Scientist: The target is a TumE family toxin-antitoxin protein from Clostridium: MIKQKLALRKTRFDILEDEYENIISEIFNIDQTGKVSIPGLVTRKKFVFKDNSFLSITEWYTKDGYISYYNYDWYKNKNEIIEKFHSEPHKEKAKQTKTEPFHKHRHDLLGQEIREPNYDLQELYDILDHIESHIIQKIK
The starting nanobody, numbered sequentially along its chain, is: QVQLVESGGGLVQPGGRLRLSCAASGFTSNIILMQWYRQSPGTERELVAAITIRKGLTDYGDSVKGRFTISRDNAKTTVYLEMNSLKPEDTATYYCSASQNGRRYWGRGTQVTVSS

Folding the sequences together gives this model.
Amino acid sequence: MIKQKLALRKTRFDILEDEYENIISEIFNIDQTGKVSIPGLVTRKKFVFKDNSFLSITEWYTKDGYISYYNYDWYKNKNEIIEKFHSEPHKEKAKQTKTEPFHKHRHDLLGQEIREPNYDLQELYDILDHIESHIIQKIK
Amino acid sequence: QVQLVESGGGLVQPGGRLRLSCAASGFTSNIILMQWYRQSPGTERELVAAITIRKGLTDYGDSVKGRFTISRDNAKTTVYLEMNSLKPEDTATYYCSASQNGRRYWGRGTQVTVSS
Repeated sequence: MIKQKLALRKTRFDILEDEYENIISEIFNIDQTGKVSIPGLVTRKKFVFKDNSFLSITEWYTKDGYISYYNYDWYKNKNEIIEKFHSEPHKEKAKQTKTEPFHKHRHDLLGQEIREPNYDLQELYDILDHIESHIIQKIK
Repeated sequence: QVQLVESGGGLVQPGGRLRLSCAASGFTSNIILMQWYRQSPGTERELVAAITIRKGLTDYGDSVKGRFTISRDNAKTTVYLEMNSLKPEDTATYYCSASQNGRRYWGRGTQVTVSS
């Protein structure tokens, strides 16, 4: 099955939050850095999950309501990142992944950031489904 | 073995109606979200409608809101797109999509053409 590029519409957070309420313990309308949303321009949210990890959400919009780029950053705790899911291409072509602009970041055991292709987890629903699977496995 | 099979596309006059179906099979665990996307030549695919499978919560693209309705059958294996008040700009290939276990699956698409 060939993957297709998508025009990413701004997230309906009311629907998303209801769908994943079983894994979310708390929702803040600020991102990890404390920045707030600006209506029509950017949404900033933080979802705290029942395993105490959290997702910092930033979505920037075009005038017609599509996502111009996003950063979804999944943290184990305040100082430890599990994965970052970004849609903005790297300026240097040599650092671009095969799935540019969609890519993800992890930190290895030495704290170095690793930039990887993101073949599947390009919408926030896909990312939350991935996180839910991880949390359910840990609870078992 | 995962399959999404779209049907119900065709040629219709402006103001007409169509019902698209997407039958899902071969999924071994929970399907979380099913969606309809559409694509015209030279454009990116755009979201038309979405439904969450567990709770049946729906969402629509701005250009189709109020005209299209997404629904699912009781077995939660088929989703429908009821398309009313069709316009020439609705002409596109319509694709079904399903999300499971962090993966997104696509059907082959069905053509909808709205022309007088």

Colleague: All structures and binding outcomes here are computed, not measured.

Scientist: Thr52His in the binder's CDR2 would impair recognition of the target. True?

Colleague: True, predicted recognition is impaired. Thr52 rests against target Glu19 and hydrogen-bonds to it. With histidine, no reliable complex emerges, perhaps because the ring needs more room.

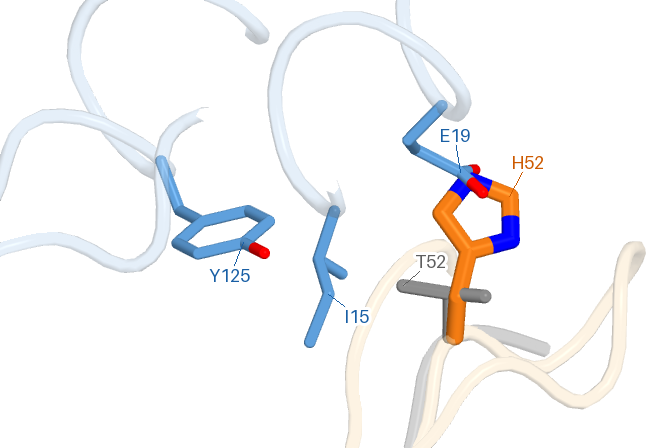
Thr52His laid onto the earlier pose near target Ile15, Glu19 and Tyr125, with the old side chain gray, the new orange and target residues blue. In every panel, a dashed line is a polar contact in that particular model; only those that persist from model to model count as bonds in the text.

Scientist: Does Asn101Leu in CDR3 cost us anything in binding?

Colleague: Yes, predicted binding falls, so the starting design stays. Asn101 hydrogen-bonds to target Asp129 through its backbone. Leucine could do the same, so this contact doesn't explain why the candidate's placement becomes uncertain.

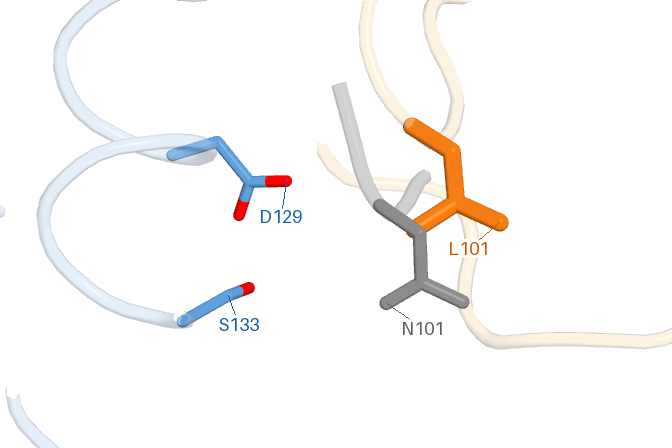
Asn101Leu beside target Asp129 and Ser133.

Scientist: Is the Gln35Arg/Arg54Gln candidate a weaker or stronger partner?

Colleague: Much stronger in the predictions, and it becomes the best design so far. In CDR1, Gln35 only grazes target Glu123, whereas the longer, positive arginine forms salt bridges with target Glu123 and Asp126. In CDR2, glutamine gives up Arg54's salt bridges to target Glu19 and Glu132. Binder Arg104 gains contact with target Asp120, while binder Asn101 and Gly102 lose backbone hydrogen bonds to target Asp129. The new bridges may outweigh the losses, but neither substitution appears alone.

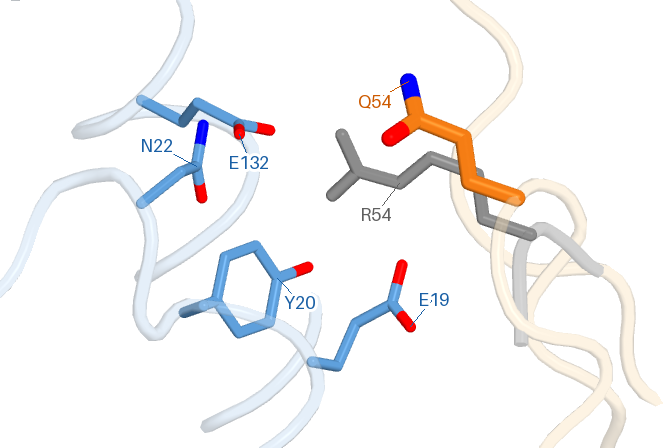
Arg54Gln with target Glu19, Tyr20, Asn22 and Glu132.

Scientist: On that design, Arg104Glu in CDR3 would impair recognition. True?

Colleague: True, and the predicted loss is large. Arg104 forms salt bridges with target Glu123 and Asp126 and lies against target Asp120, to which its backbone hydrogen-bonds. Glutamate yields no dependable complex, plausibly because these acids repel it.

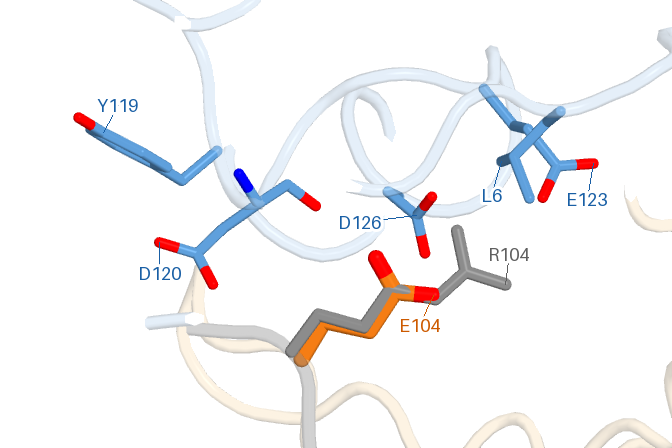
Arg104Glu laid onto the earlier pose, near target Asp120, Glu123 and Asp126.

Scientist: Does Arg104Thr cost us anything?

Colleague: Yes, a great deal of predicted binding. Threonine is short and neutral, unable to replace the salt bridges, and the binder has no clear placement. Avoiding repulsion is apparently not enough.

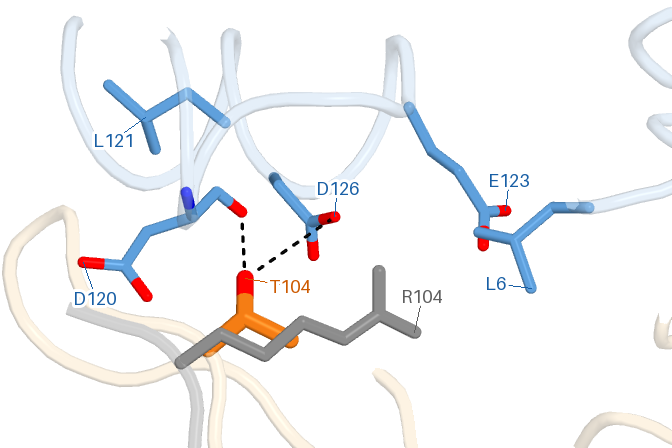
Arg104Thr with target Asp120, Leu121, Glu123 and Asp126.

Scientist: Is Arg104Trp a weaker or stronger partner?

Colleague: Far weaker, as modelled, again without a trustworthy pose. Tryptophan offers bulk but no charge. Together, these replacements suggest that the acidic patch needs arginine's positive charge and reach, and Arg104 stays.

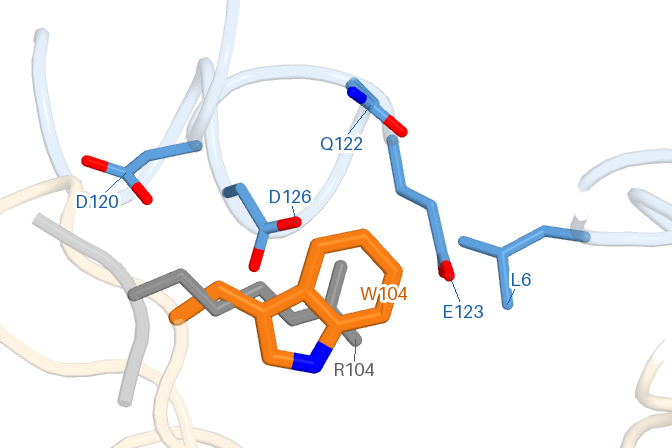
Arg104Trp with target Asp120, Gln122, Glu123 and Asp126.

Scientist: Ile31Arg in CDR1 would impair recognition. True?

Colleague: Not true; predicted recognition improves, and the substitution is kept. Isoleucine makes no consistent contact. Arginine reaches target Glu132 for a salt bridge, hydrogen-bonds to target Asn22 and the Glu19 backbone, and leans on Glu19 and Tyr20. That seems to outweigh losses elsewhere, including binder Thr52's hydrogen bond to target Glu19.

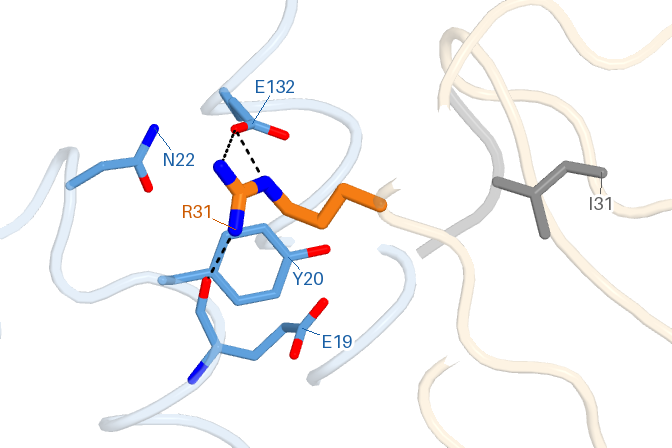
Ile31Arg, with the old binder laid onto the new pose, near target Glu19, Tyr20, Asn22 and Glu132.

Scientist: Does Arg35Ile cost us anything?

Colleague: Yes, predicted binding drops sharply. Hydrophobic isoleucine cannot form the salt bridges to target Glu123 and Asp126, and no convincing complex results. This single change supports Arg35's importance, so it remains.

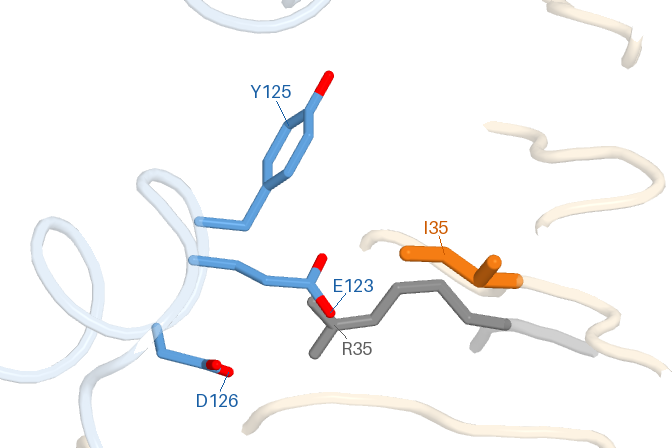
Arg35Ile with target Glu123, Tyr125 and Asp126.

Scientist: Does Thr58Pro in CDR2 make a weaker or stronger partner?

Colleague: Stronger, by prediction, giving the new best design so far. Threonine merely brushes target Arg12 and Ile15, and proline only Ile15. Elsewhere, binder Tyr37 settles against target Glu123, binder Ala50 meets target Tyr125, and binder Thr52 regains its hydrogen bond, although binder Arg31 loses its hold on target Glu19 and Tyr20. Proline restricts the backbone, so it may act by adjusting how the binder sits.

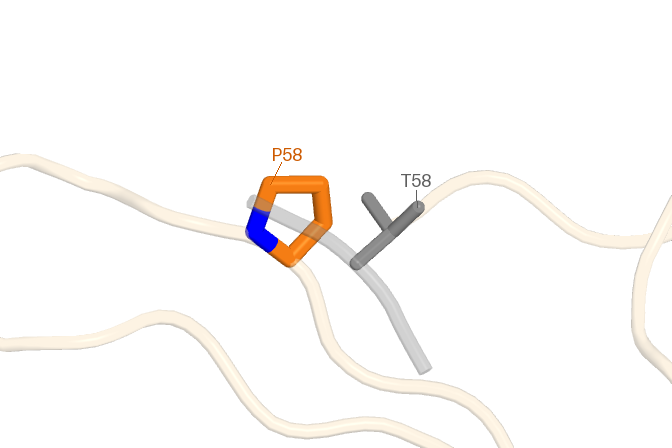
Thr58Pro, with no target residue close enough to draw.

Scientist: Thr52Arg would impair recognition. True?

Colleague: True, severely so in the predictions. Arginine trades threonine's hydrogen bond and close fit with target Glu19 for a salt bridge. Meanwhile, binder Ala50 loses target Tyr125, and binder Lys55 loses hydrogen bonds to target Asp18 and Glu19. The charge suits, but the bulk probably displaces its neighbors.

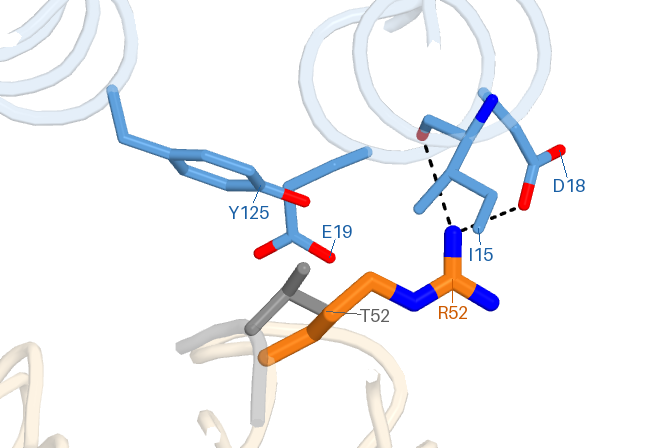
Thr52Arg with target Ile15, Asp18, Glu19 and Tyr125.

Scientist: Does Ser99Arg in CDR3 cost us anything?

Colleague: Yes, the computed loss is large. Serine hydrogen-bonds to target Asp126, whereas arginine leaves the complex unresolved. Binder Arg35 and Arg104 already engage that aspartate, so another long, positive side chain may crowd them.

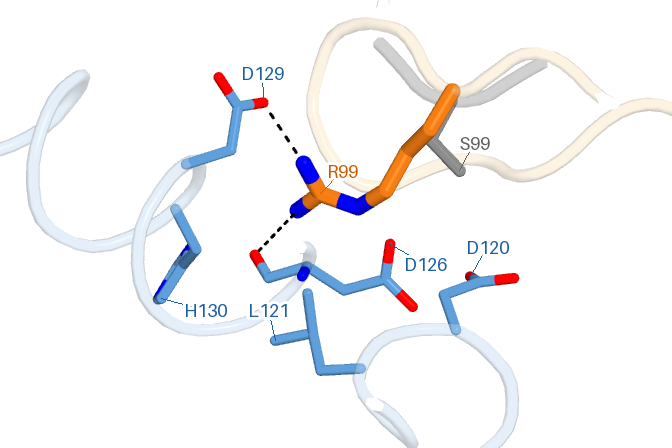
Ser99Arg with target Asp120, Asp126, Asp129 and His130.

Scientist: Is Thr52Lys/Gln54His a weaker or stronger partner?

Colleague: Much weaker, the predictions say. Lysine forms salt bridges with target Glu19, Asp129 and Glu132, but histidine makes no lasting contact, losing Gln54's backbone hydrogen bond to target Glu19. Binder Ile53 loses its equivalent bond, and binder Ala50 and Arg45 come away from target Tyr125 and Leu6, respectively. The fit seems disturbed, though neither substitution can be blamed alone.

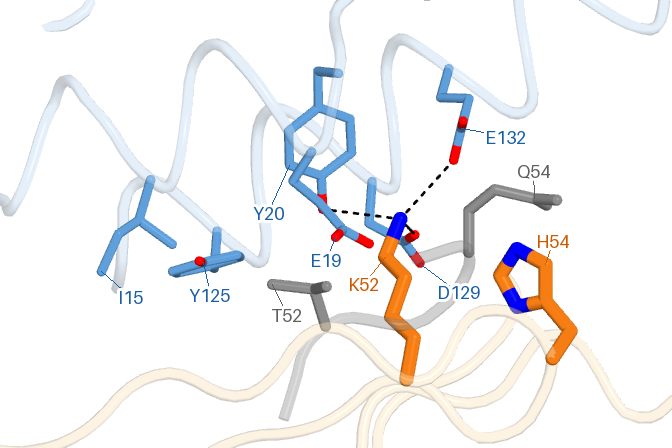
Thr52Lys/Gln54His with target Glu19, Tyr20, Tyr125, Asp129 and Glu132.

Scientist: Pro58Tyr would impair recognition. True?

Colleague: True, modelled recognition declines, so proline stays. Tyrosine, like proline, hardly reaches the target. Binder Arg31 regains target Glu19, but the packing of binder Tyr37 and Ala50 that came with proline disappears, which fits an indirect role for this position.

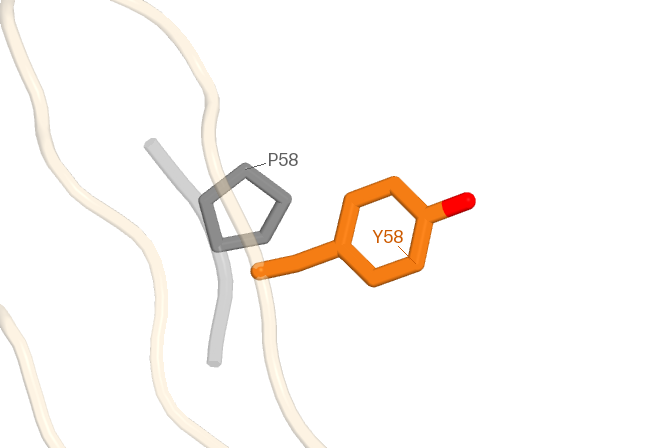
Pro58Tyr, with no target residue near enough to show.

Scientist: Does Thr52Gly cost us anything?

Colleague: No cost; predicted binding holds, but without a gain threonine stays. Glycine loses the hydrogen bond and only skims target Glu19. New contacts may compensate, including binder Gln54 with target Glu132 and binder Leu33 with target Asp129. Small size seems to matter more here than the hydroxyl.

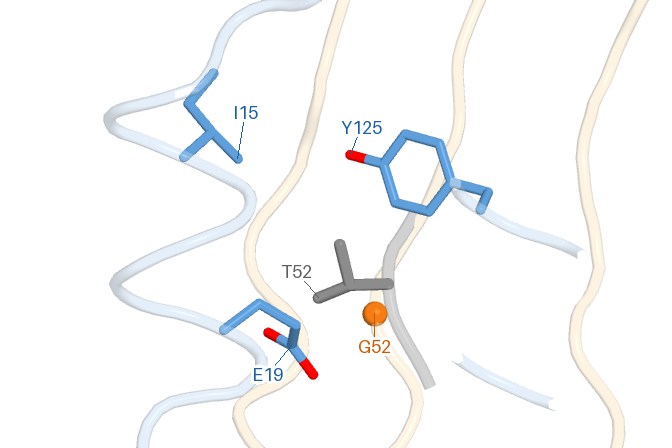
Thr52Gly with target Ile15, Glu19 and Tyr125.

Scientist: Does Gly56Tyr in CDR2 make a weaker or stronger partner?

Colleague: Apparently neither, as computed, so it isn't adopted. Both residues make only glancing contact with target Glu19. Binder Gln54 gains contacts and binder Asp62 pairs with target Arg9, while binder Glu44 loses target Leu6. The ring itself seems to add little.

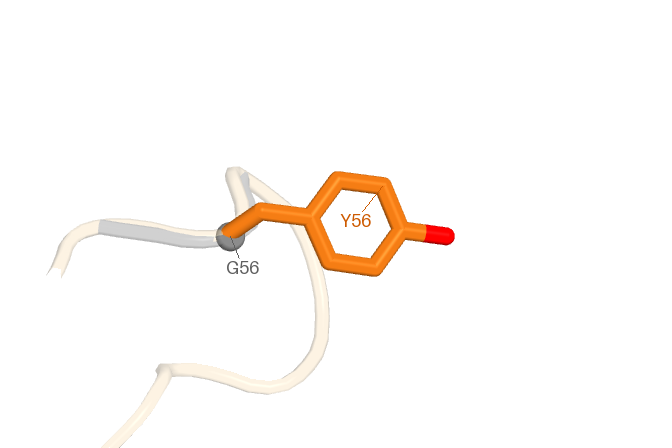
Gly56Tyr, with no target residue close enough to draw.

Scientist: Which design is best overall?

Colleague: The one carrying Ile31Arg/Gln35Arg/Arg54Gln/Thr58Pro, predicted to bind far better than the start: QVQLVESGGGLVQPGGRLRLSCAASGFTSNRILMRWYRQSPGTERELVAAITIQKGLPDYGDSVKGRFTISRDNAKTTVYLEMNSLKPEDTATYYCSASQNGRRYWGRGTQVTVSS

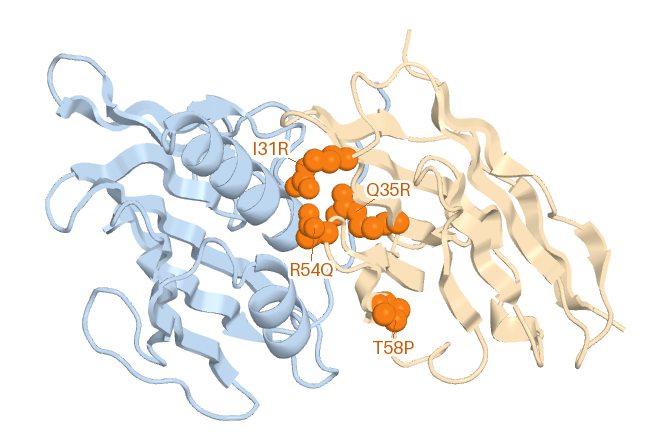
The final complex, with the target pale blue, the binder pale orange and side chains that differ from the start as orange spheres.

Scientist: What does this target want from a binder?

Colleague: The predictions favor long, positive side chains at particular acidic sites: binder Arg35 and Arg104 against target Glu123 and Asp126, and binder Arg31 against target Glu132. They also favor proline at binder position 58, probably for shape, and small residues at 52 and 99.

Other modelled contacts come from positions never varied. Binder Lys55 pairs with target Asp18 and Glu21, and binder Asp59 with target Arg9 and Arg12. For nonpolar contact, binder Leu33 and Ala50 meet target Tyr125, binder Leu57 meets target Ile15, and framework Tyr37, Arg45 and Trp106 surround target Leu6.

The predictions argue against removing the charge at binder position 35 or 104, placing leucine at 101, or adding bulk at 52 or 99. Even on this acidic surface, extra positive charge seems to help only where it fits.